# Mutating a nanobody against a HEAT repeat protein

The target is a HEAT repeat domain-containing protein from Actinomycetota, possibly a single domain of it, and the binder is a nanobody.

Target sequence: MAGNEDLEKLSSKELHDRAVKTAVRHGDVKFLWRLLTSIPAAEAAAGNLGESEADIKYVLPMLDDYIHAGDGEIAEVLRPFYLEYLTEHS

Starting nanobody: QVQLVESGGGLVQPGGSLRLSCAASGFTFGSFLMSWVRQAPGEGFEWVSSIFSDGTIYDGDSAKGRFTTSRDDAKNTLYLQMSNLQPEDTGVYYCATISFDDDYRLILSWGQGTQVTVSS

The site is mostly helical. It includes the target's nonpolar Val24, Val29, Trp33, Leu36, Ile56, Leu60 and Ile67, along with Lys30 and His68. Numbering runs sequentially along each chain, with no antibody scheme.

All structures and binding outcomes here are computed, not measured. Each candidate is compared with the parent sequence, the best design up to that point.

## p.Ser50Met and p.Leu106Val

Ser50 in the binder's CDR2 touches target Val29, while Leu106 in CDR3 rests against target Leu36 and Ile67. Do methionine and valine improve, impair or maintain predicted binding?

They are expected to impair it severely, and no reliable bound arrangement emerges. Methionine may crowd a tight space, or the shorter valine may leave a gap.

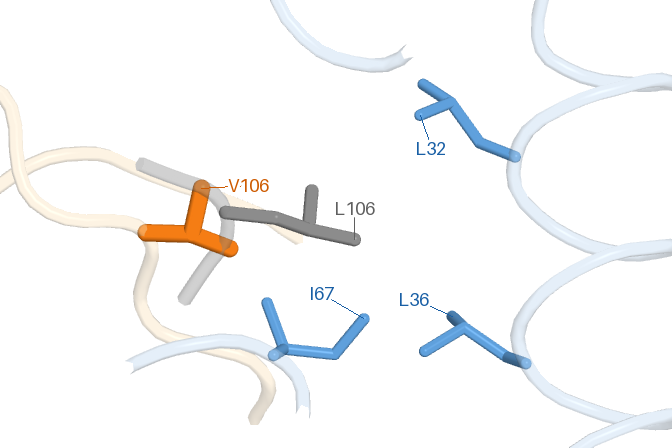
Old side chains are gray, new ones orange and the target blue, here showing p.Leu106Val overlaid on the parent's pose by target Leu32, Leu36 and Ile67. Each close-up shows one of several predicted models, with close polar atoms joined by dashes; the text goes by what most predictions agree on, which may be fewer bonds.

## p.Leu106Met

Is methionine alone, replacing the leucine that meets target Leu36 and Ile67, predicted to be affinity-enhancing, affinity-reducing or neutral?

It is predicted to reduce affinity, and the binder's placement becomes uncertain. Both side chains are hydrophobic, so leucine's branched shape probably matters.

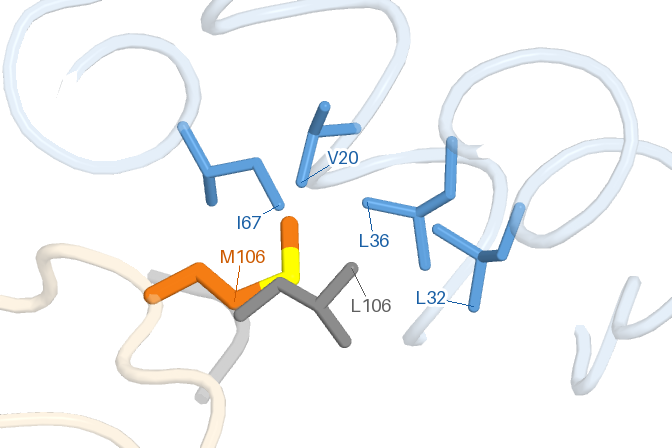
p.Leu106Met with target Val20, Leu32, Leu36 and Ile67.

## p.Ala96Gly and p.Leu108Phe

In CDR3, Ala96 touches target Trp33, and Leu108 touches target Trp33 and Leu36. Is this candidate expected to keep, gain or lose binding?

It is expected to lose a great deal, with no dependable model of the complex. Removing a methyl group or adding a bulky ring could each spoil the fit around the tryptophan.

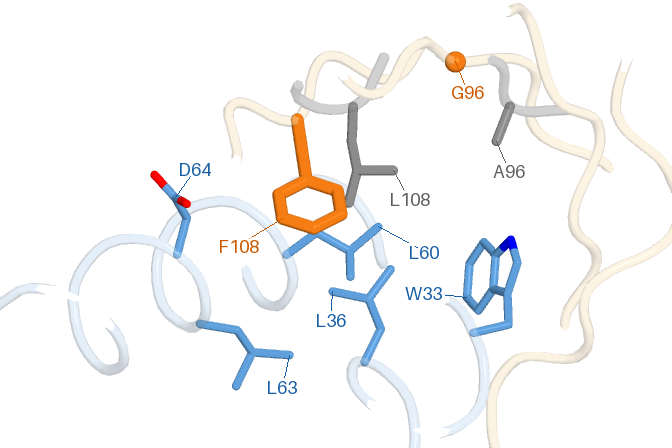
p.Ala96Gly and p.Leu108Phe with target Trp33, Leu36, Leu60, Leu63 and Asp64.

## p.Phe52His and p.Leu106Tyr

Phe52 in CDR2 lies against target Val29, and Leu106 against target Leu36 and Ile67. What happens with histidine and tyrosine in their places?

Modelled binding deteriorates sharply, and the docking is unresolved. Both mutations bring polar groups to nonpolar surfaces, which may be costly, though their effects cannot be separated.

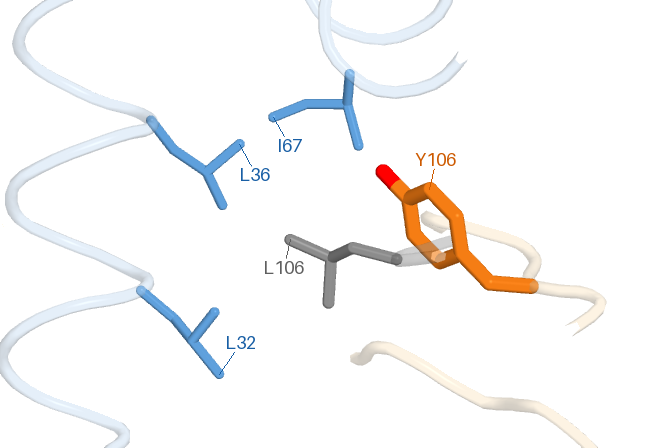
p.Leu106Tyr overlaid on the parent's pose, by target Leu32, Leu36 and Ile67.

## p.Phe100Val and p.Tyr104Met

In CDR3, Phe100 leans on target Val24, which Tyr104 only grazes. Does replacing both rings make the modelled binder stickier?

No, it is predicted to be less sticky, without a trustworthy pose. The replacements may cover this helix less well.

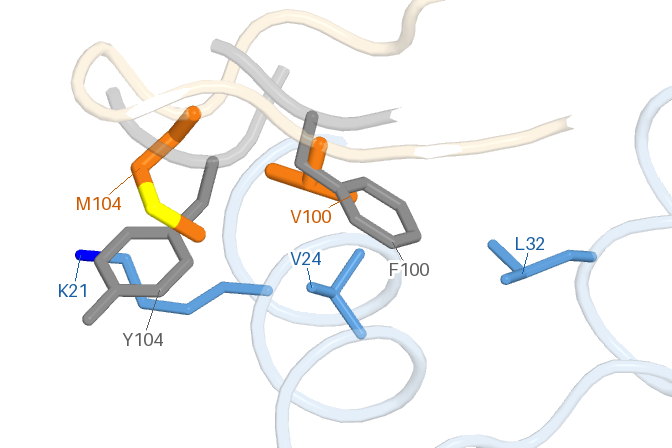
p.Phe100Val and p.Tyr104Met overlaid on the parent's pose, by target Lys21, Val24 and Leu32.

## p.Arg105Gln

Arg105 in CDR3 lies against target His68. Does glutamine sacrifice computed binding strength?

Yes, predicted strength drops steeply, and no convincing complex forms in the model. Glutamine is still polar, which suggests that arginine's reach, charge or flat guanidinium group is important.

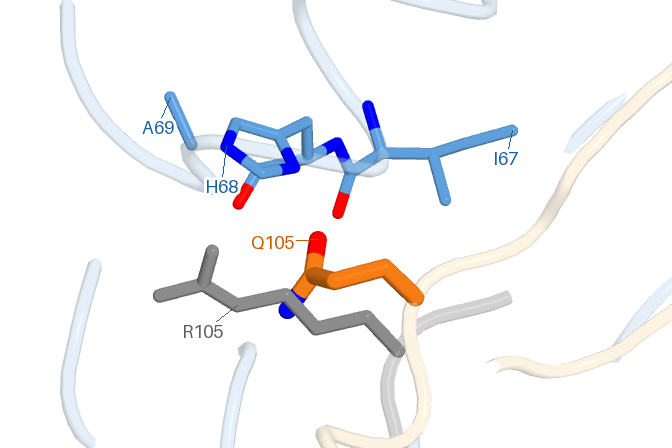
p.Arg105Gln with target Ile67, His68 and Ala69.

## p.Ser31Asp and p.Leu33Glu

In the binder's CDR1, Ser31 has no consistent target contact, while Leu33 touches target Val29. Do acidic replacements improve, impair or maintain predicted binding?

They are expected to maintain it, and the parent sequence stays. Neither new residue holds a steady contact, so the leucine's contribution seems modest.

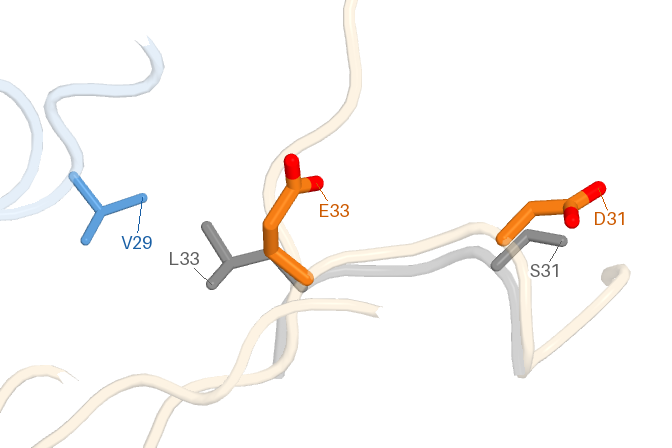
p.Ser31Asp and p.Leu33Glu with target Val29.

## p.Phe52Leu and p.Leu106Val

These mutations shrink the binder residues facing target Val29 and target Leu36 and Ile67, respectively. How should we classify their effect on computed affinity?

The prediction is affinity-reducing, with the binding geometry in doubt. Smaller side chains may leave either patch underfilled.

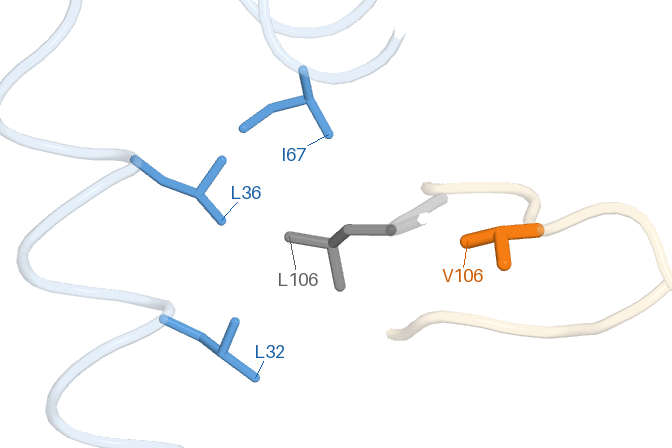
p.Leu106Val overlaid on the parent's pose, by target Leu32, Leu36 and Ile67.

## p.Ser50Phe and p.Leu106Tyr

Aromatic rings replace Ser50, beside target Val29, and Leu106, beside target Leu36 and Ile67. Is binding expected to be kept, gained or lost?

Much of it is predicted to be lost, and the binder has no clear placement. One or both rings may be too large for the space.

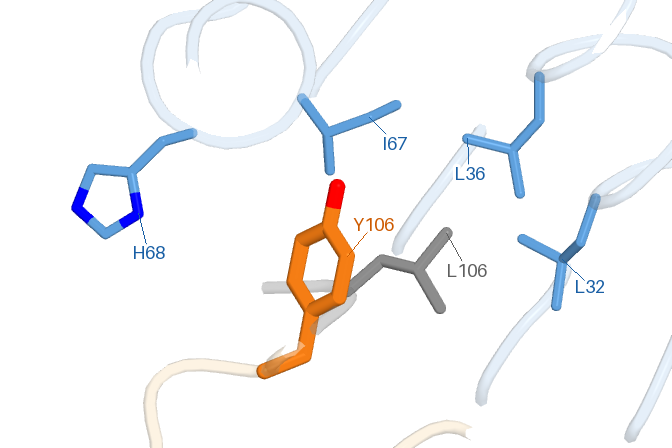
p.Leu106Tyr overlaid on the parent's pose, by target Leu32, Leu36, Ile67 and His68.

## p.Tyr58Leu

Tyr58 in CDR2 also contacts target Val29. What happens to binding when it becomes leucine?

Predicted binding stays about level, so the mutation is not carried forward. Leu58 only brushes the valine, while the binder's Tyr104 settles against target Val24. The ring at position 58 appears dispensable.

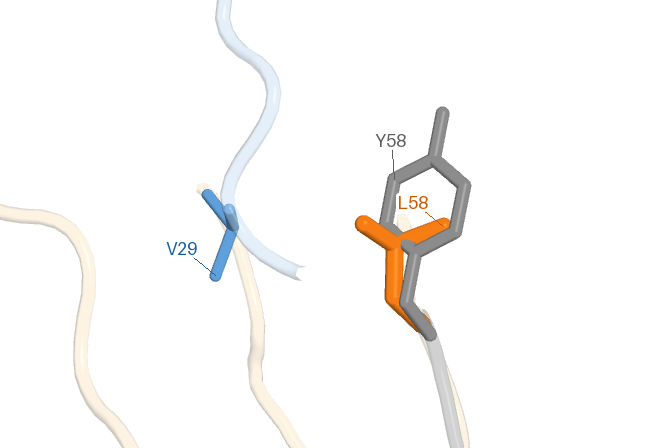
p.Tyr58Leu with target Val29.

## p.Ile98Val and p.Tyr104Trp

In CDR3, Ile98 rests on target Trp33, and Tyr104 skims target Val24. Do valine and tryptophan make the modelled binder stickier?

No, the prediction is far less sticky, with no reliable pose. Valine may loosen the packing at target Trp33, or the bigger ring at 104 may not fit.

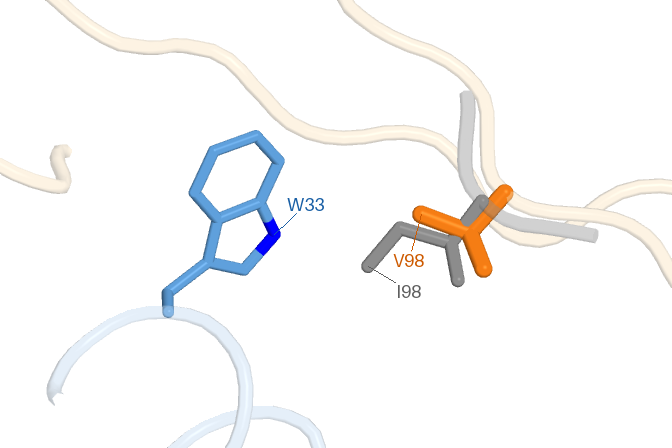
p.Ile98Val overlaid on the parent's pose, by target Trp33.

## p.Ser35Thr and p.Phe52Leu

Ser35 in CDR1 touches target Trp33 and hydrogen-bonds to it, while Phe52 meets target Val29. Do threonine and leucine sacrifice predicted strength?

Yes, modelled strength falls, and the arrangement is uncertain. Threonine keeps a hydroxyl but branches close to the backbone, which could be awkward. The lost ring at 52 could equally be responsible.

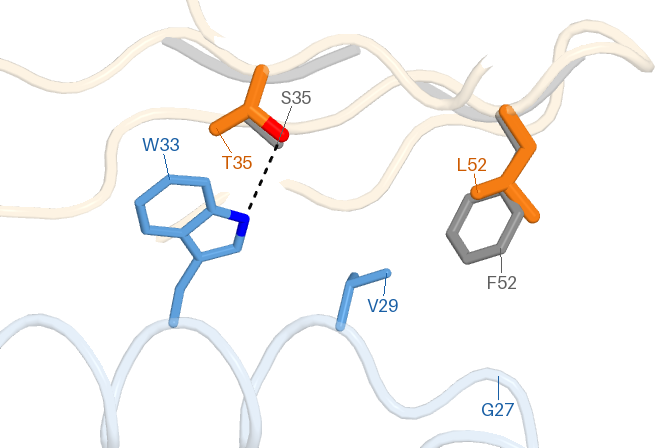
p.Ser35Thr and p.Phe52Leu with target Gly27, Val29 and Trp33.

## p.Tyr58Glu

An acid now replaces the CDR2 tyrosine that touches target Val29. Does it improve, impair or maintain predicted binding?

It is predicted to improve binding, and this candidate becomes the parent sequence. Glu58 still contacts the valine. Elsewhere, the binder's Phe100 reaches target Val20, and its Leu108 leaves target Leu36.

Leucine at 58 makes little predicted difference, so removing the ring is probably not the whole story. The negative charge might complement target Lys30, but no such contact appears.

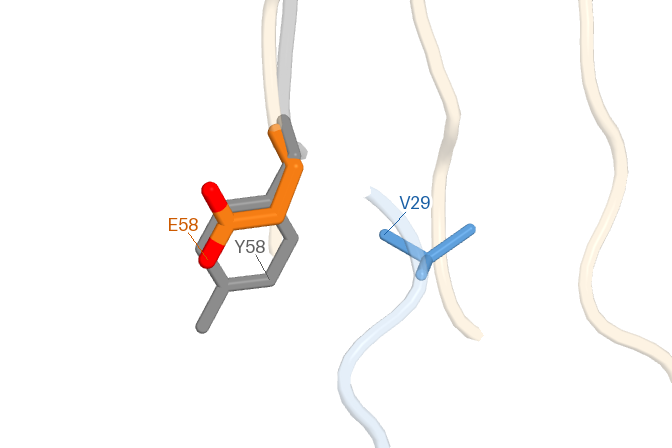
p.Tyr58Glu with target Val29.

## p.Phe52Leu and p.Leu106Asn

In this parent, Phe52 touches target Val29, and Leu106 touches target Leu63 and Ile67. Is this pair expected to be affinity-enhancing, affinity-reducing or neutral?

It is computed to be affinity-reducing. Leu52 merely grazes target Gly27 and Val29, and Asn106 keeps target Ile67 but loses Leu63. The binder's Phe45 gains target Leu36, while its Leu108 slips off target Trp33. Thinner hydrophobic coverage is a plausible cause.

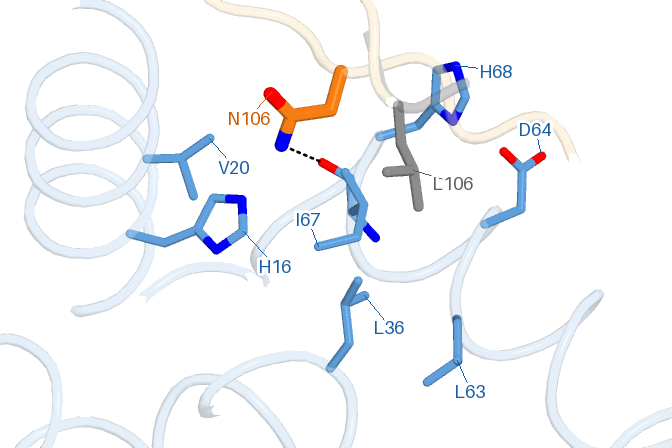
p.Leu106Asn with target residues including Leu36, Leu63 and Ile67.

## p.Phe52Leu

With only the ring beside target Val29 changed, is the binder expected to keep, gain or lose binding?

It is expected to lose binding. Leu52 gives up the valine and just brushes target Gly27. In CDR3, Ile98 gains target Leu32 and Leu108 regains target Leu36, but Phe100, Tyr104 and Leu108 lose target Val20, Lys21 and Leu60, respectively.

The phenylalanine may help seat the whole binder, and its loss could explain the weaker predictions for the pairs containing p.Phe52Leu.

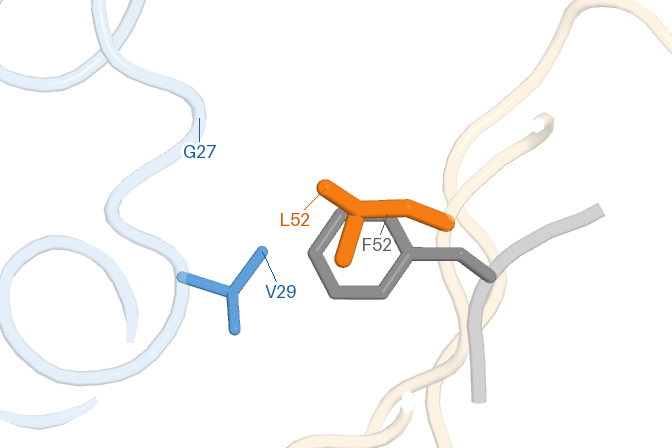
p.Phe52Leu with target Gly27 and Val29.

## p.Ser35Asn and p.Ile98Leu

The binder's Ser35 and Ile98 both touch target Trp33, the serine also through a hydrogen bond. What happens with asparagine and leucine?

Predicted binding improves, and both mutations join the parent sequence. Asn35 retains the contact and the hydrogen bond, while Leu98 spans target Trp33 and Leu36. Framework Trp47 also picks up target Val29. Moving the branch point outward at 98 may fill the space better, but neither mutation is tested alone.

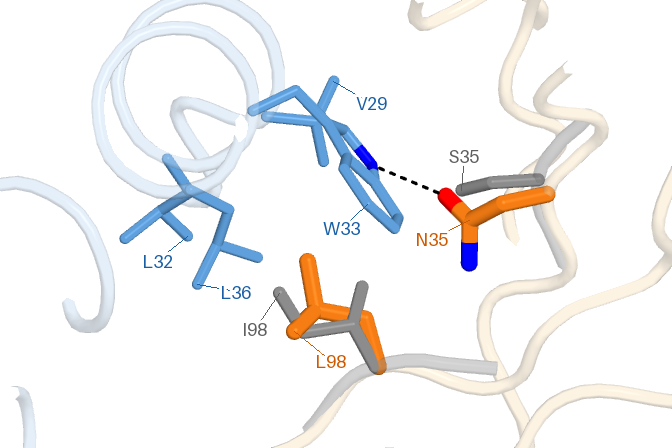
p.Ser35Asn and p.Ile98Leu with target Val29, Leu32, Trp33 and Leu36.

## p.Thr56His and p.Asp102Pro

Neither Thr56 in CDR2 nor Asp102 in CDR3 holds a regular contact with the target. Do histidine and proline make the modelled binder stickier?

Yes, it is predicted to be stickier, and both are carried forward. Neither new residue touches the target consistently, so contacts do not explain the gain. Proline might stiffen CDR3 helpfully, though the histidine could matter as much.

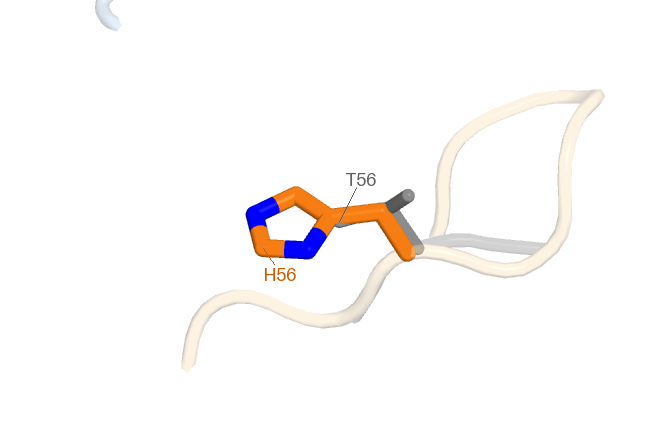
Close-up of p.Thr56His, with no target residue near enough to draw.

## p.Ala96Gly

The methyl group of the binder's Ala96 sits against target Trp33. Does removing it sacrifice computed strength?

Yes, predicted strength declines. Gly96 makes no lasting contact, and the binder's Leu98 and Leu106 both lose target Leu36. Alanine probably fills a small gap and steadies the base of CDR3.

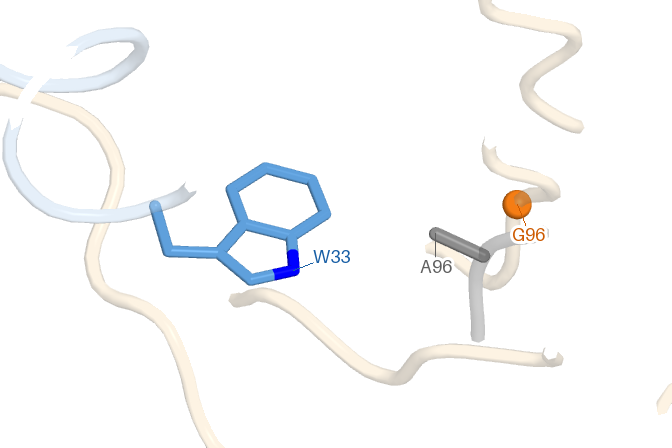
p.Ala96Gly with target Trp33.

## p.Ser50Glu

Ser50 in CDR2 still touches target Val29. Does glutamate here improve, impair or maintain predicted binding?

It is expected to impair binding severely, leaving no credible pose. Burying a charge may be costly. Candidates with methionine or phenylalanine here also fare very poorly, albeit with second mutations, so limited room is a reasonable common explanation.

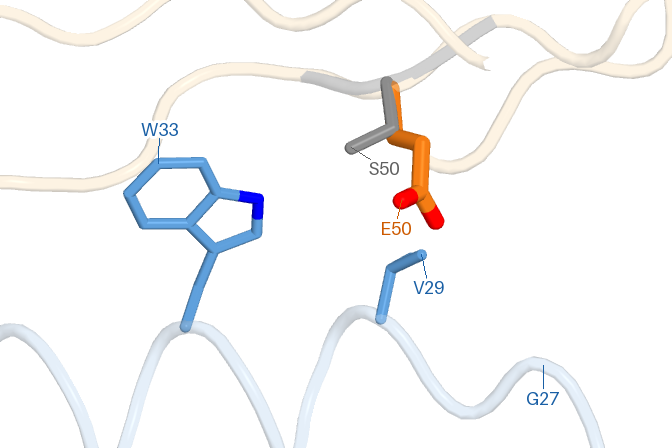
p.Ser50Glu overlaid on the parent's pose, by target Gly27, Val29 and Trp33.

## The resulting design

The best design carries p.Ser35Asn, p.Thr56His, p.Tyr58Glu, p.Ile98Leu and p.Asp102Pro. It is predicted to bind far better than the starting nanobody, with a confidently modelled interface.

Final sequence: QVQLVESGGGLVQPGGSLRLSCAASGFTFGSFLMNWVRQAPGEGFEWVSSIFSDGHIEDGDSAKGRFTTSRDDAKNTLYLQMSNLQPEDTGVYYCATLSFDPDYRLILSWGQGTQVTVSS

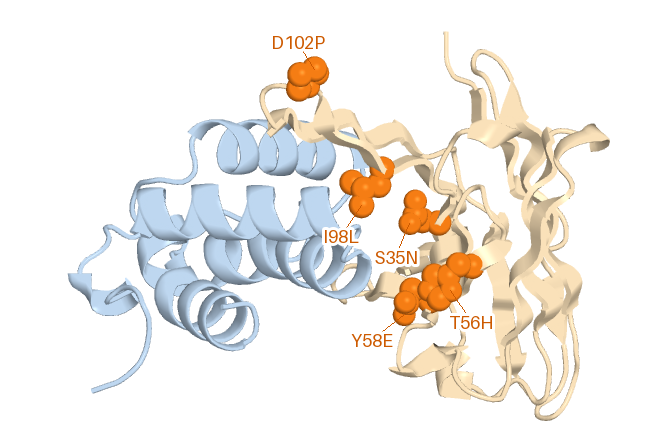
The final complex, with the target pale blue, the binder pale orange and side chains that differ from the start as orange spheres.

## What this target wants from a binder

The predictions favor a close fit around target Trp33. The binder supplies a hydrogen bond from Asn35 and nonpolar packing from Ala96, Leu98 and Leu108. Framework Val37, Trp47 and Trp110 also meet the tryptophan, and Phe45 and Tyr94 extend the interface, though none of these framework positions is varied.

Beside target Val29, the models prefer a small serine at binder position 50 and phenylalanine at 52. Positions 33 and 58 look more forgiving, with glutamate favored at 58.

In CDR3, they favor leucine at 106 against target Leu36, Leu63 and Ile67, and arginine at 105, which hydrogen-bonds to target His68 in the final model. Phe100 and Tyr104 cover target Val24, with the tyrosine hydrogen-bonding to target Arg25, although both are changed only in pairs. His56 and Pro102 are favored together despite making no steady contact.

The predictions argue against bulk or negative charge at binder position 50, leucine at 52, glycine at 96 and glutamine at 105. They also discourage replacing Leu106, even with something as similar as methionine.